Single changes to a nanobody against a stress-response A/B barrel protein

The target was a stress-response A/B barrel domain-containing protein from Ustilaginomycotina: MTITHIVSFRYANSVSEAERNKYFDELLALKHTCLRDGKPYIRALVGGCANTSPEGAGKGFDHTFVVTFASADDVKHYLETDDVHMEFASRVKPLLADAFIYDFETVEA

The starting binder was this nanobody, numbered sequentially rather than by an antibody scheme: QLQLVESGGGLVQAGGSMRLSCAASRNIEYDELGWHRQAPGKQRELVAKIIGTVINYADSVKGRFTISRDNTKNTVYLQMNSLKVEDTAVYYCAAIFGLSEDAYWGQGTQVTVSS

Predicted starting complex, target first:
Amino acid sequence: MTITHIVSFRYANSVSEAERNKYFDELLALKHTCLRDGKPYIRALVGGCANTSPEGAGKGFDHTFVVTFASADDVKHYLETDDVHMEFASRVKPLLADAFIYDFETVEA
Amino acid sequence: QLQLVESGGGLVQAGGSMRLSCAASRNIEYDELGWHRQAPGKQRELVAKIIGTVINYADSVKGRFTISRDNTKNTVYLQMNSLKVEDTAVYYCAAIFGLSEDAYWGQGTQVTVSS
């Protein structure tokens, strides 16, 4: 069952825009650098740097990503076993003032 | 699931030193790792935490306590020097992977500092 993983970052005020953009680009690159058994396993990964909603309601988050996995097992690997992702997360986490994470089984129209 | 087991607690006289250990059931190199303590009648409080190279200490222990880890042994340590009676508490190891809001906790080890 396909899983959609949504993650949003709000950076601490001390983190420069240049540094924020560096981590944005690094997270996008995980699509290709995260491997399972030597192969990429992230089905899709998109991100945005700014809330373009006319309604505004972005809750102050700076960056949002939508990641698609083929299965819950791939999500577990990503979070618990994938050293590339885990190393990335360990560097970005101390820079965040807040994060939003929401996962669901994907249902398509 | 991740399991954490604390050891090294016991009875020590004020001014003494003690080293706590927390053994993890898997690699914890990239986790946020921490020591918390709960004194009788008080709420559990953060003592020290480490993620990557970033370390934070509670003001009450700065200069006296040192958190460290040995990734080859999947172990995090708390070196406690210049112990005070106020340091008496159950000490808990905690680990958070990724951006999880929930931590894995050990069962705790008692530290008792006598005057």

Every structure and binding outcome described here was computed, not measured.

When the binder's L99→I was introduced in the CDR3 loop, predicted binding loosened. Leucine had rested against the target's K93, L96 and I101, whereas the isoleucine variant could not be placed reliably. The two side chains are equally large and both hydrophobic, so shape probably mattered: isoleucine branches closer to the backbone. The starting design remained the incumbent, the best so far.

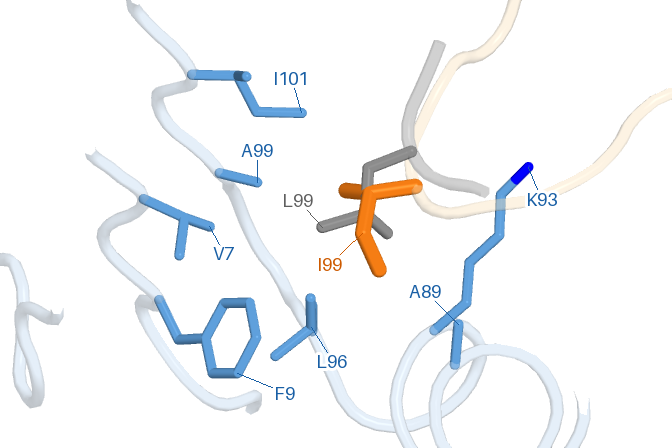
L99→I is shown with the old side chain gray, the new one orange, and target residues, including K93, L96 and I101, blue. Here and below, any dashes link polar atoms that lie close in one sampled model; a bond that most other predictions lack is treated as absent in the text.

The G52→S variant, changed in CDR2, was expected to bind far more tightly than the incumbent. Glycine had made no lasting contact, while serine settled against the target's helical S90, although the binder's L99 lost touch with target L96. A small side chain may have filled a gap or steadied the loop. The change was carried forward.

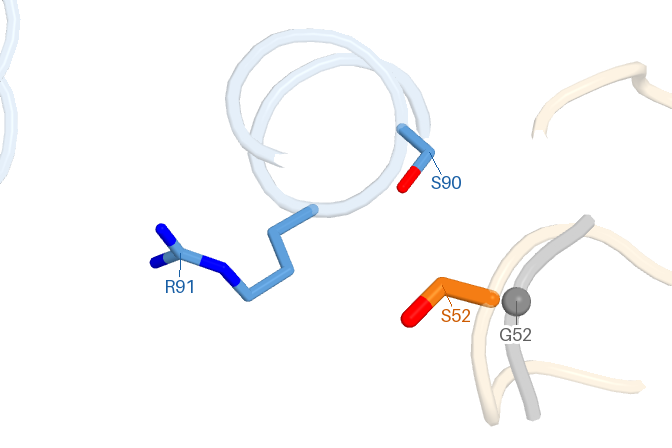
G52→S is shown beside target S90 and R91.

The L99→F variant bound more tightly than the new incumbent in the predictions. Phenylalanine kept leucine's contacts with target K93 and I101 and also reached L96 and A99, while the binder's Y30 slipped off target D83. The broad, flat ring probably covered this largely hydrophobic patch more fully. F99 joined S52 in the incumbent.

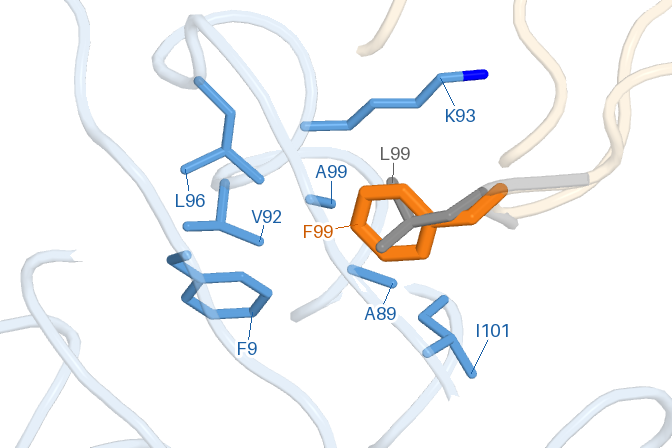
L99→F is shown with target residues including K93, L96, A99 and I101.

Under G98→E, in CDR3, the modelled interface became far weaker. Glycine had hydrogen-bonded through its backbone to target K93, and with glutamate no dependable binding arrangement emerged. An acid near a lysine might seem attractive, but this position may have lacked room for a side chain. Glycine stayed.

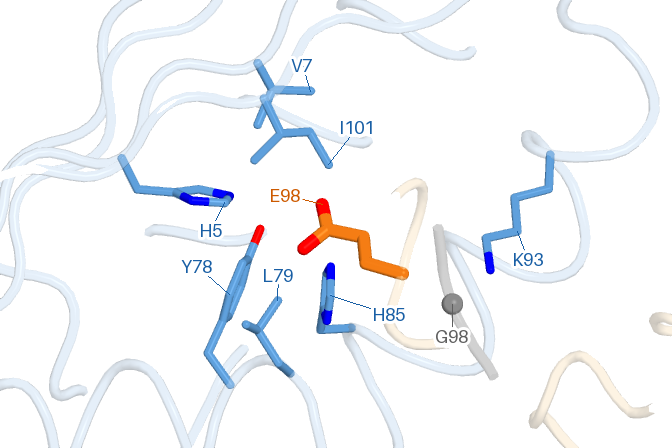
G98→E is shown with target residues including L79, H85 and K93.

For the I51→T variant, in CDR2, computed binding was much weaker than the incumbent's. Isoleucine had lain across target S90, K93 and P94, but the smaller, more polar threonine held no consistent contact, and the binder shifted. Its R26, N27 and F99 found new partners, while E32 lost its salt bridge to target K93, G98 lost its hydrogen bond to that lysine, and V54 left target P94. I51, which was retained, apparently helped seat the whole binder.

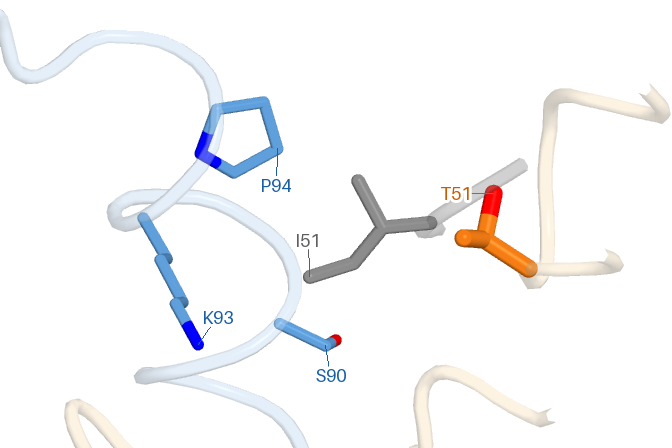
I51→T is shown beside target S90, K93 and P94.

With F99→N in place, the binder was predicted to fall far short of the incumbent. Phenylalanine had covered target K93, L96, A99 and I101, whereas the asparagine variant had no convincing placement. A short, polar amide was probably a poor substitute against so much nonpolar surface, and it was dropped.

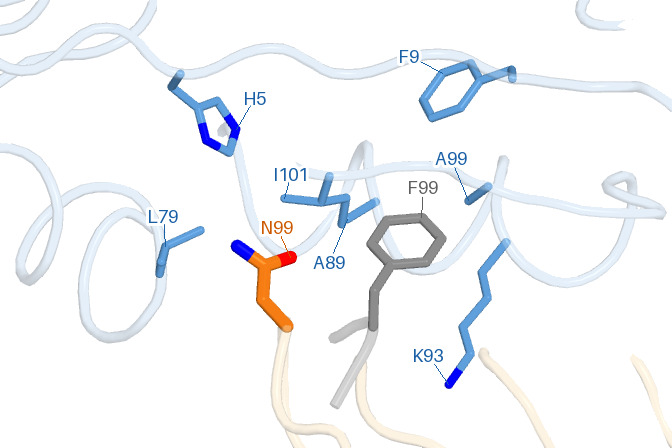
F99→N is laid onto the earlier design's pose, near target residues including K93, A99 and I101.

Introducing Y30→S in CDR1 gave much looser predicted binding. Tyrosine had stretched along a target helix, touching M86, E87 and S90, but serine reached only M86. Both carry a hydroxyl, which suggested that the ring's reach and surface were what counted. Tyrosine was kept.

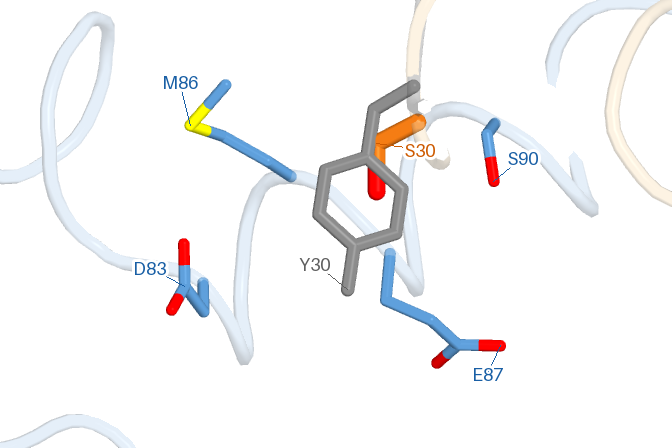
Y30→S is shown with target D83, M86, E87 and S90.

The I51→W variant was expected to bind far more weakly than the incumbent. Tryptophan still met target S90 and P94 but no longer K93. The binder's F99 traded some contacts, and, as with threonine, its E32 salt bridge and V54 contact disappeared. With smaller and larger replacements both rejected, the site seemed to favor isoleucine's particular fit.

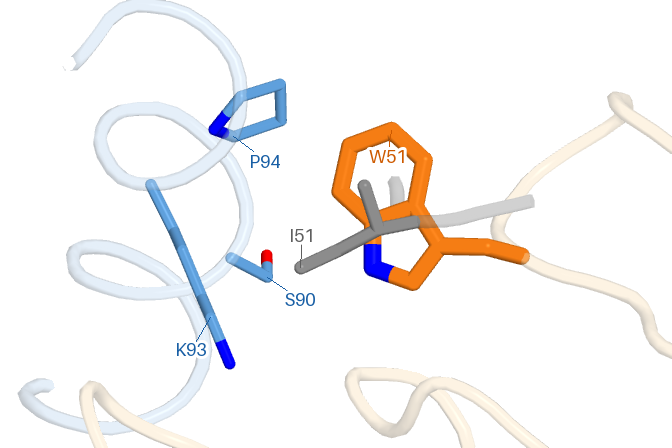
I51→W is shown beside target S90, K93 and P94.

The G98→I variant bound much less tightly than the incumbent in the predictions. Isoleucine leaned on target M86 and A89, but the backbone hydrogen bond to target K93 was gone. Charged and hydrophobic replacements had now both fared badly, suggesting that the loop needed glycine's small size or backbone freedom. G98 remained.

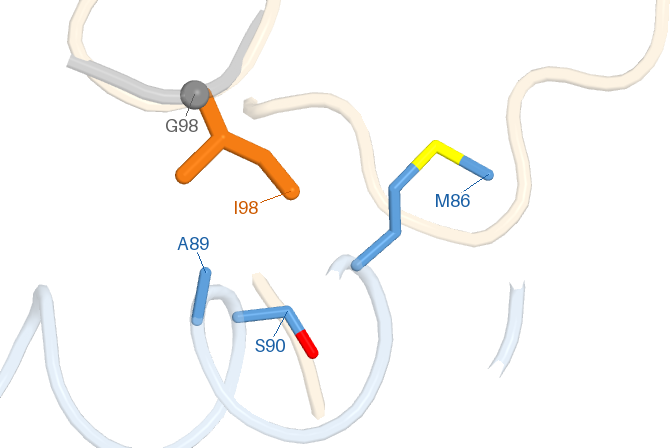
G98→I is shown with target M86, A89 and S90.

Under S52→Y, the computed interface weakened sharply. In this comparison serine and tyrosine both touched target S90 and R91. Elsewhere, the binder's F97 lost target M86 and its F99 gained target F9. The bulky ring may have nudged the binder out of its best fit, though the contacts did not clearly explain so large a drop. Serine stayed.

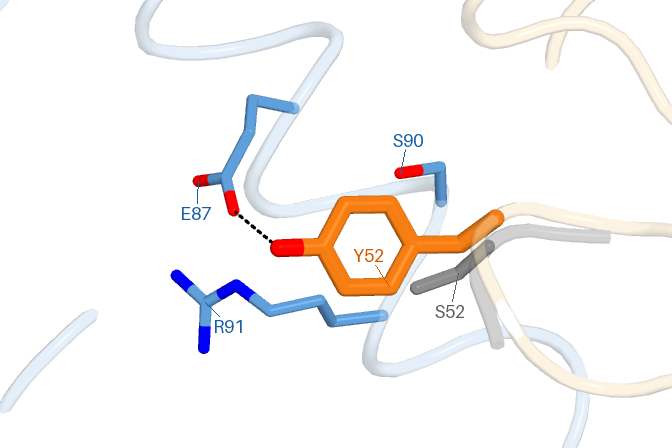
S52→Y is shown with target E87, S90 and R91.

For the I96→Y variant, in CDR3, predicted binding was far weaker than the incumbent's. Either side chain only grazed target K93. The binder's Y30 lost target S90, while its R26 gained a hydrogen bond to the backbone of target E80 and its F99 reached target F9. These shifts left the result unexplained; perhaps isoleucine supported the loop's shape. The change was discarded.

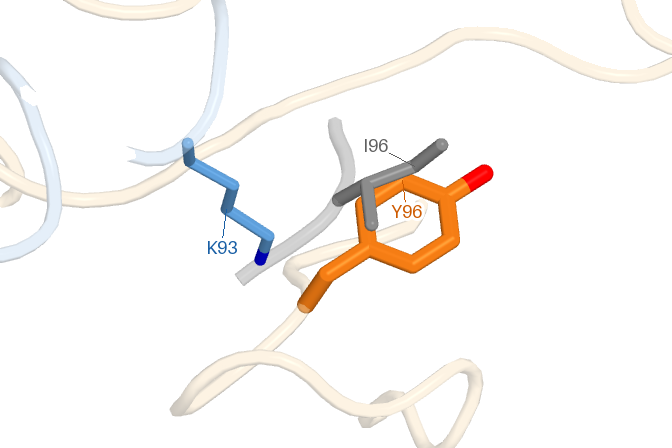
I96→Y is shown beside target K93.

With D31→L in CDR1, the binder was predicted to outbind the incumbent. Aspartate had made no persistent contact, and leucine merely brushed target M86, but other contacts rearranged. The binder's R26 hydrogen-bonded to the backbone of target E80, Y30 exchanged target S90 for D83, F99 exchanged target A99 for F9, and F97 left target L79.

The R26 bond and the contact with target F9 had also appeared in much poorer variants, so they were unlikely to explain the gain alone. Removing a negative charge near the target's acidic E80, D83 and E87 may have helped. L31 was carried forward with S52 and F99.

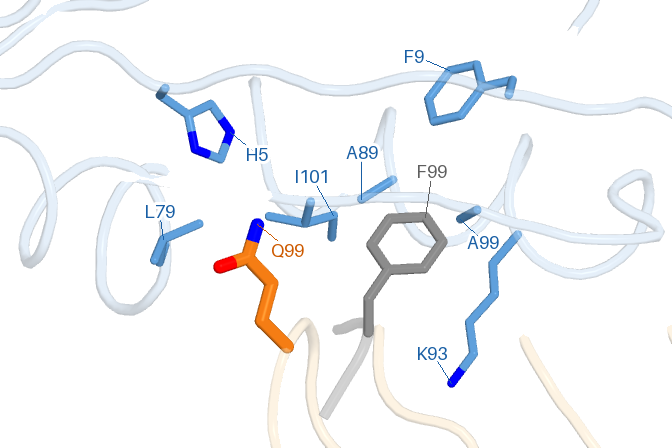
F99→Q is laid onto the earlier design's pose, near target residues including K93, A99 and I101.



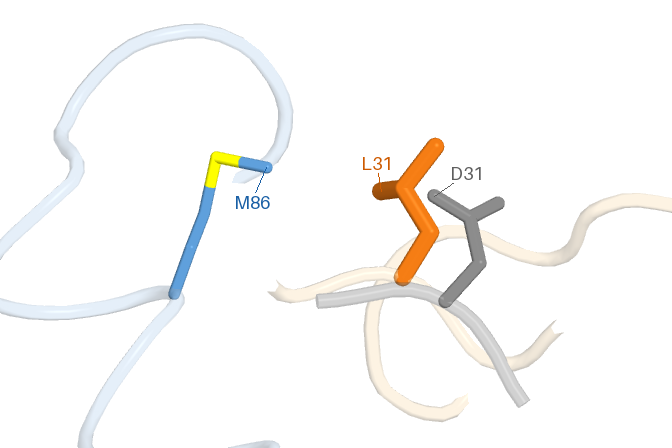
D31→L is shown beside target M86.

The F99→Q variant, tried just before D31→L against the preceding incumbent, was expected to bind far more weakly. Phenylalanine's contacts with target K93, L96, A99 and I101 gave way to no reliable placement, so a longer amide apparently suited the patch no better than asparagine, and it was not kept.

The F99→Y variant bound much less tightly than the L31-containing incumbent in the predictions. Phenylalanine had contacted target F9, A89, K93, L96 and I101. Tyrosine kept F9 and A89 but traded the others for F88, V92 and a hydrogen bond to H85, while the binder's Y104 bonded to target E80. The hydroxyl's need for a partner may have drawn the ring away from its better site. F99 stayed.

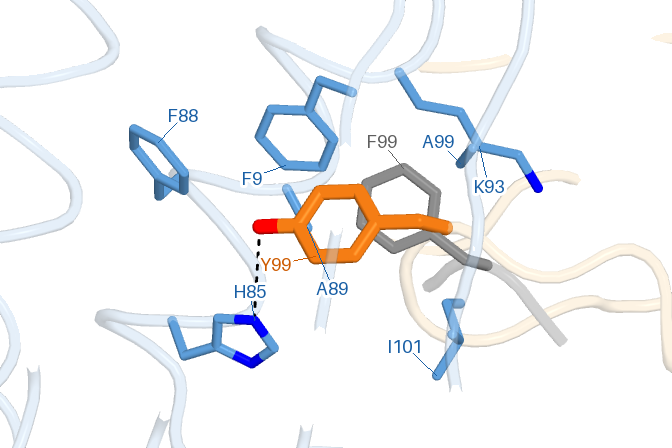
F99→Y is shown with target residues including F9, H85, F88 and A89.

Under F97→L, in CDR3, the modelled interface was about as strong as before. Phenylalanine had touched target E80 and M86. Leucine kept only E80, while the binder's F99 regained target A99. An aromatic ring therefore seemed dispensable here, but without a clear gain the incumbent stood.

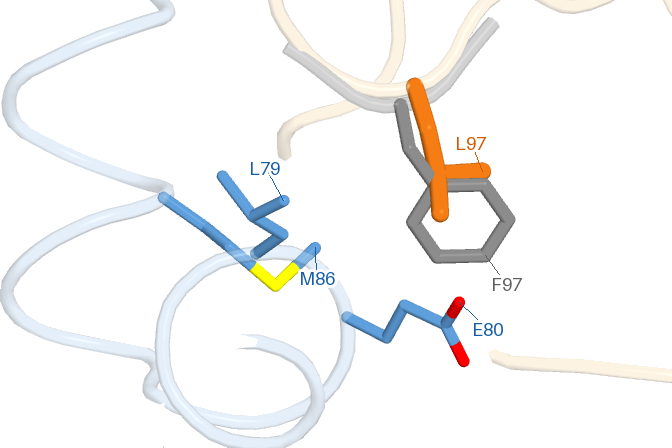
F97→L is shown with target L79, E80 and M86.

For the S52→H variant, predicted binding was on par with the incumbent's. Serine had touched target S90, and histidine reached R91 as well. The position apparently had room for a modest polar ring, even though the larger tyrosine had fared badly. Serine was retained.

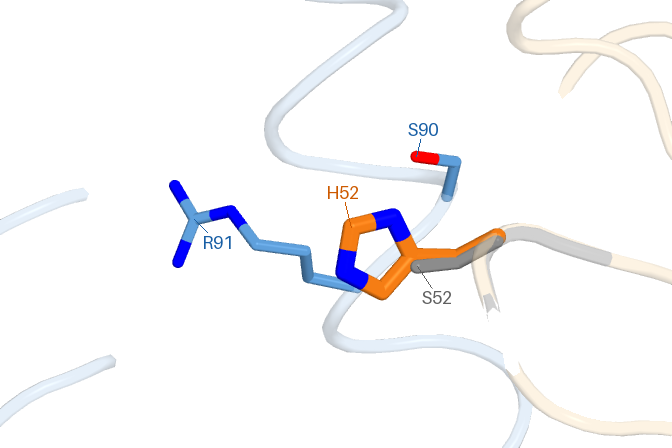
S52→H is shown beside target S90 and R91.

The best design carried D31→L + G52→S + L99→F and was predicted to bind far better than the start, with a confidently modelled interface: QLQLVESGGGLVQAGGSMRLSCAASRNIEYLELGWHRQAPGKQRELVAKIISTVINYADSVKGRFTISRDNTKNTVYLQMNSLKVEDTAVYYCAAIFGFSEDAYWGQGTQVTVSS

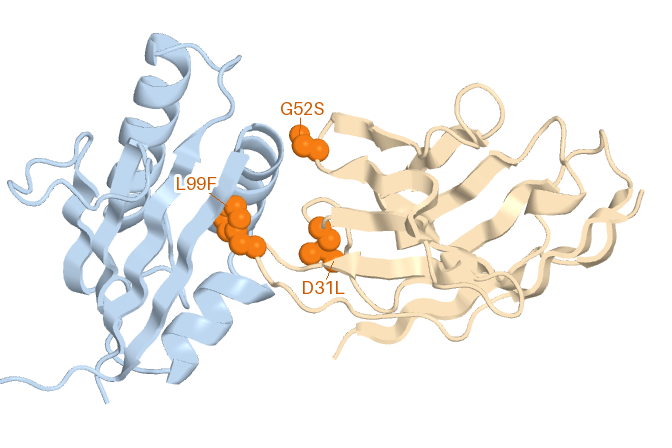
The final complex is shown with the target pale blue, the binder pale orange, and the side chains that differ from the start as orange spheres.

The predictions favored a binder that surrounded target K93 and covered the hydrophobic patch beside it. On the binder, that meant a salt bridge from E32, a backbone hydrogen bond from G98, and a medium-sized hydrophobic I51 that shared target P94 with V54. At position 99, phenylalanine did best against target F9, A89, K93, L96 and I101. Along the target's helical surface, the predictions preferred the binder's long aromatic Y30, leucine over aspartate at 31, serine or histidine at 52, and phenylalanine or leucine at 97. They argued against glutamate or isoleucine at 98, shrinking or enlarging I51, trimming Y30, tyrosine at 52 or 96, and early branching or any of the tested polar groups at 99, even a single added hydroxyl.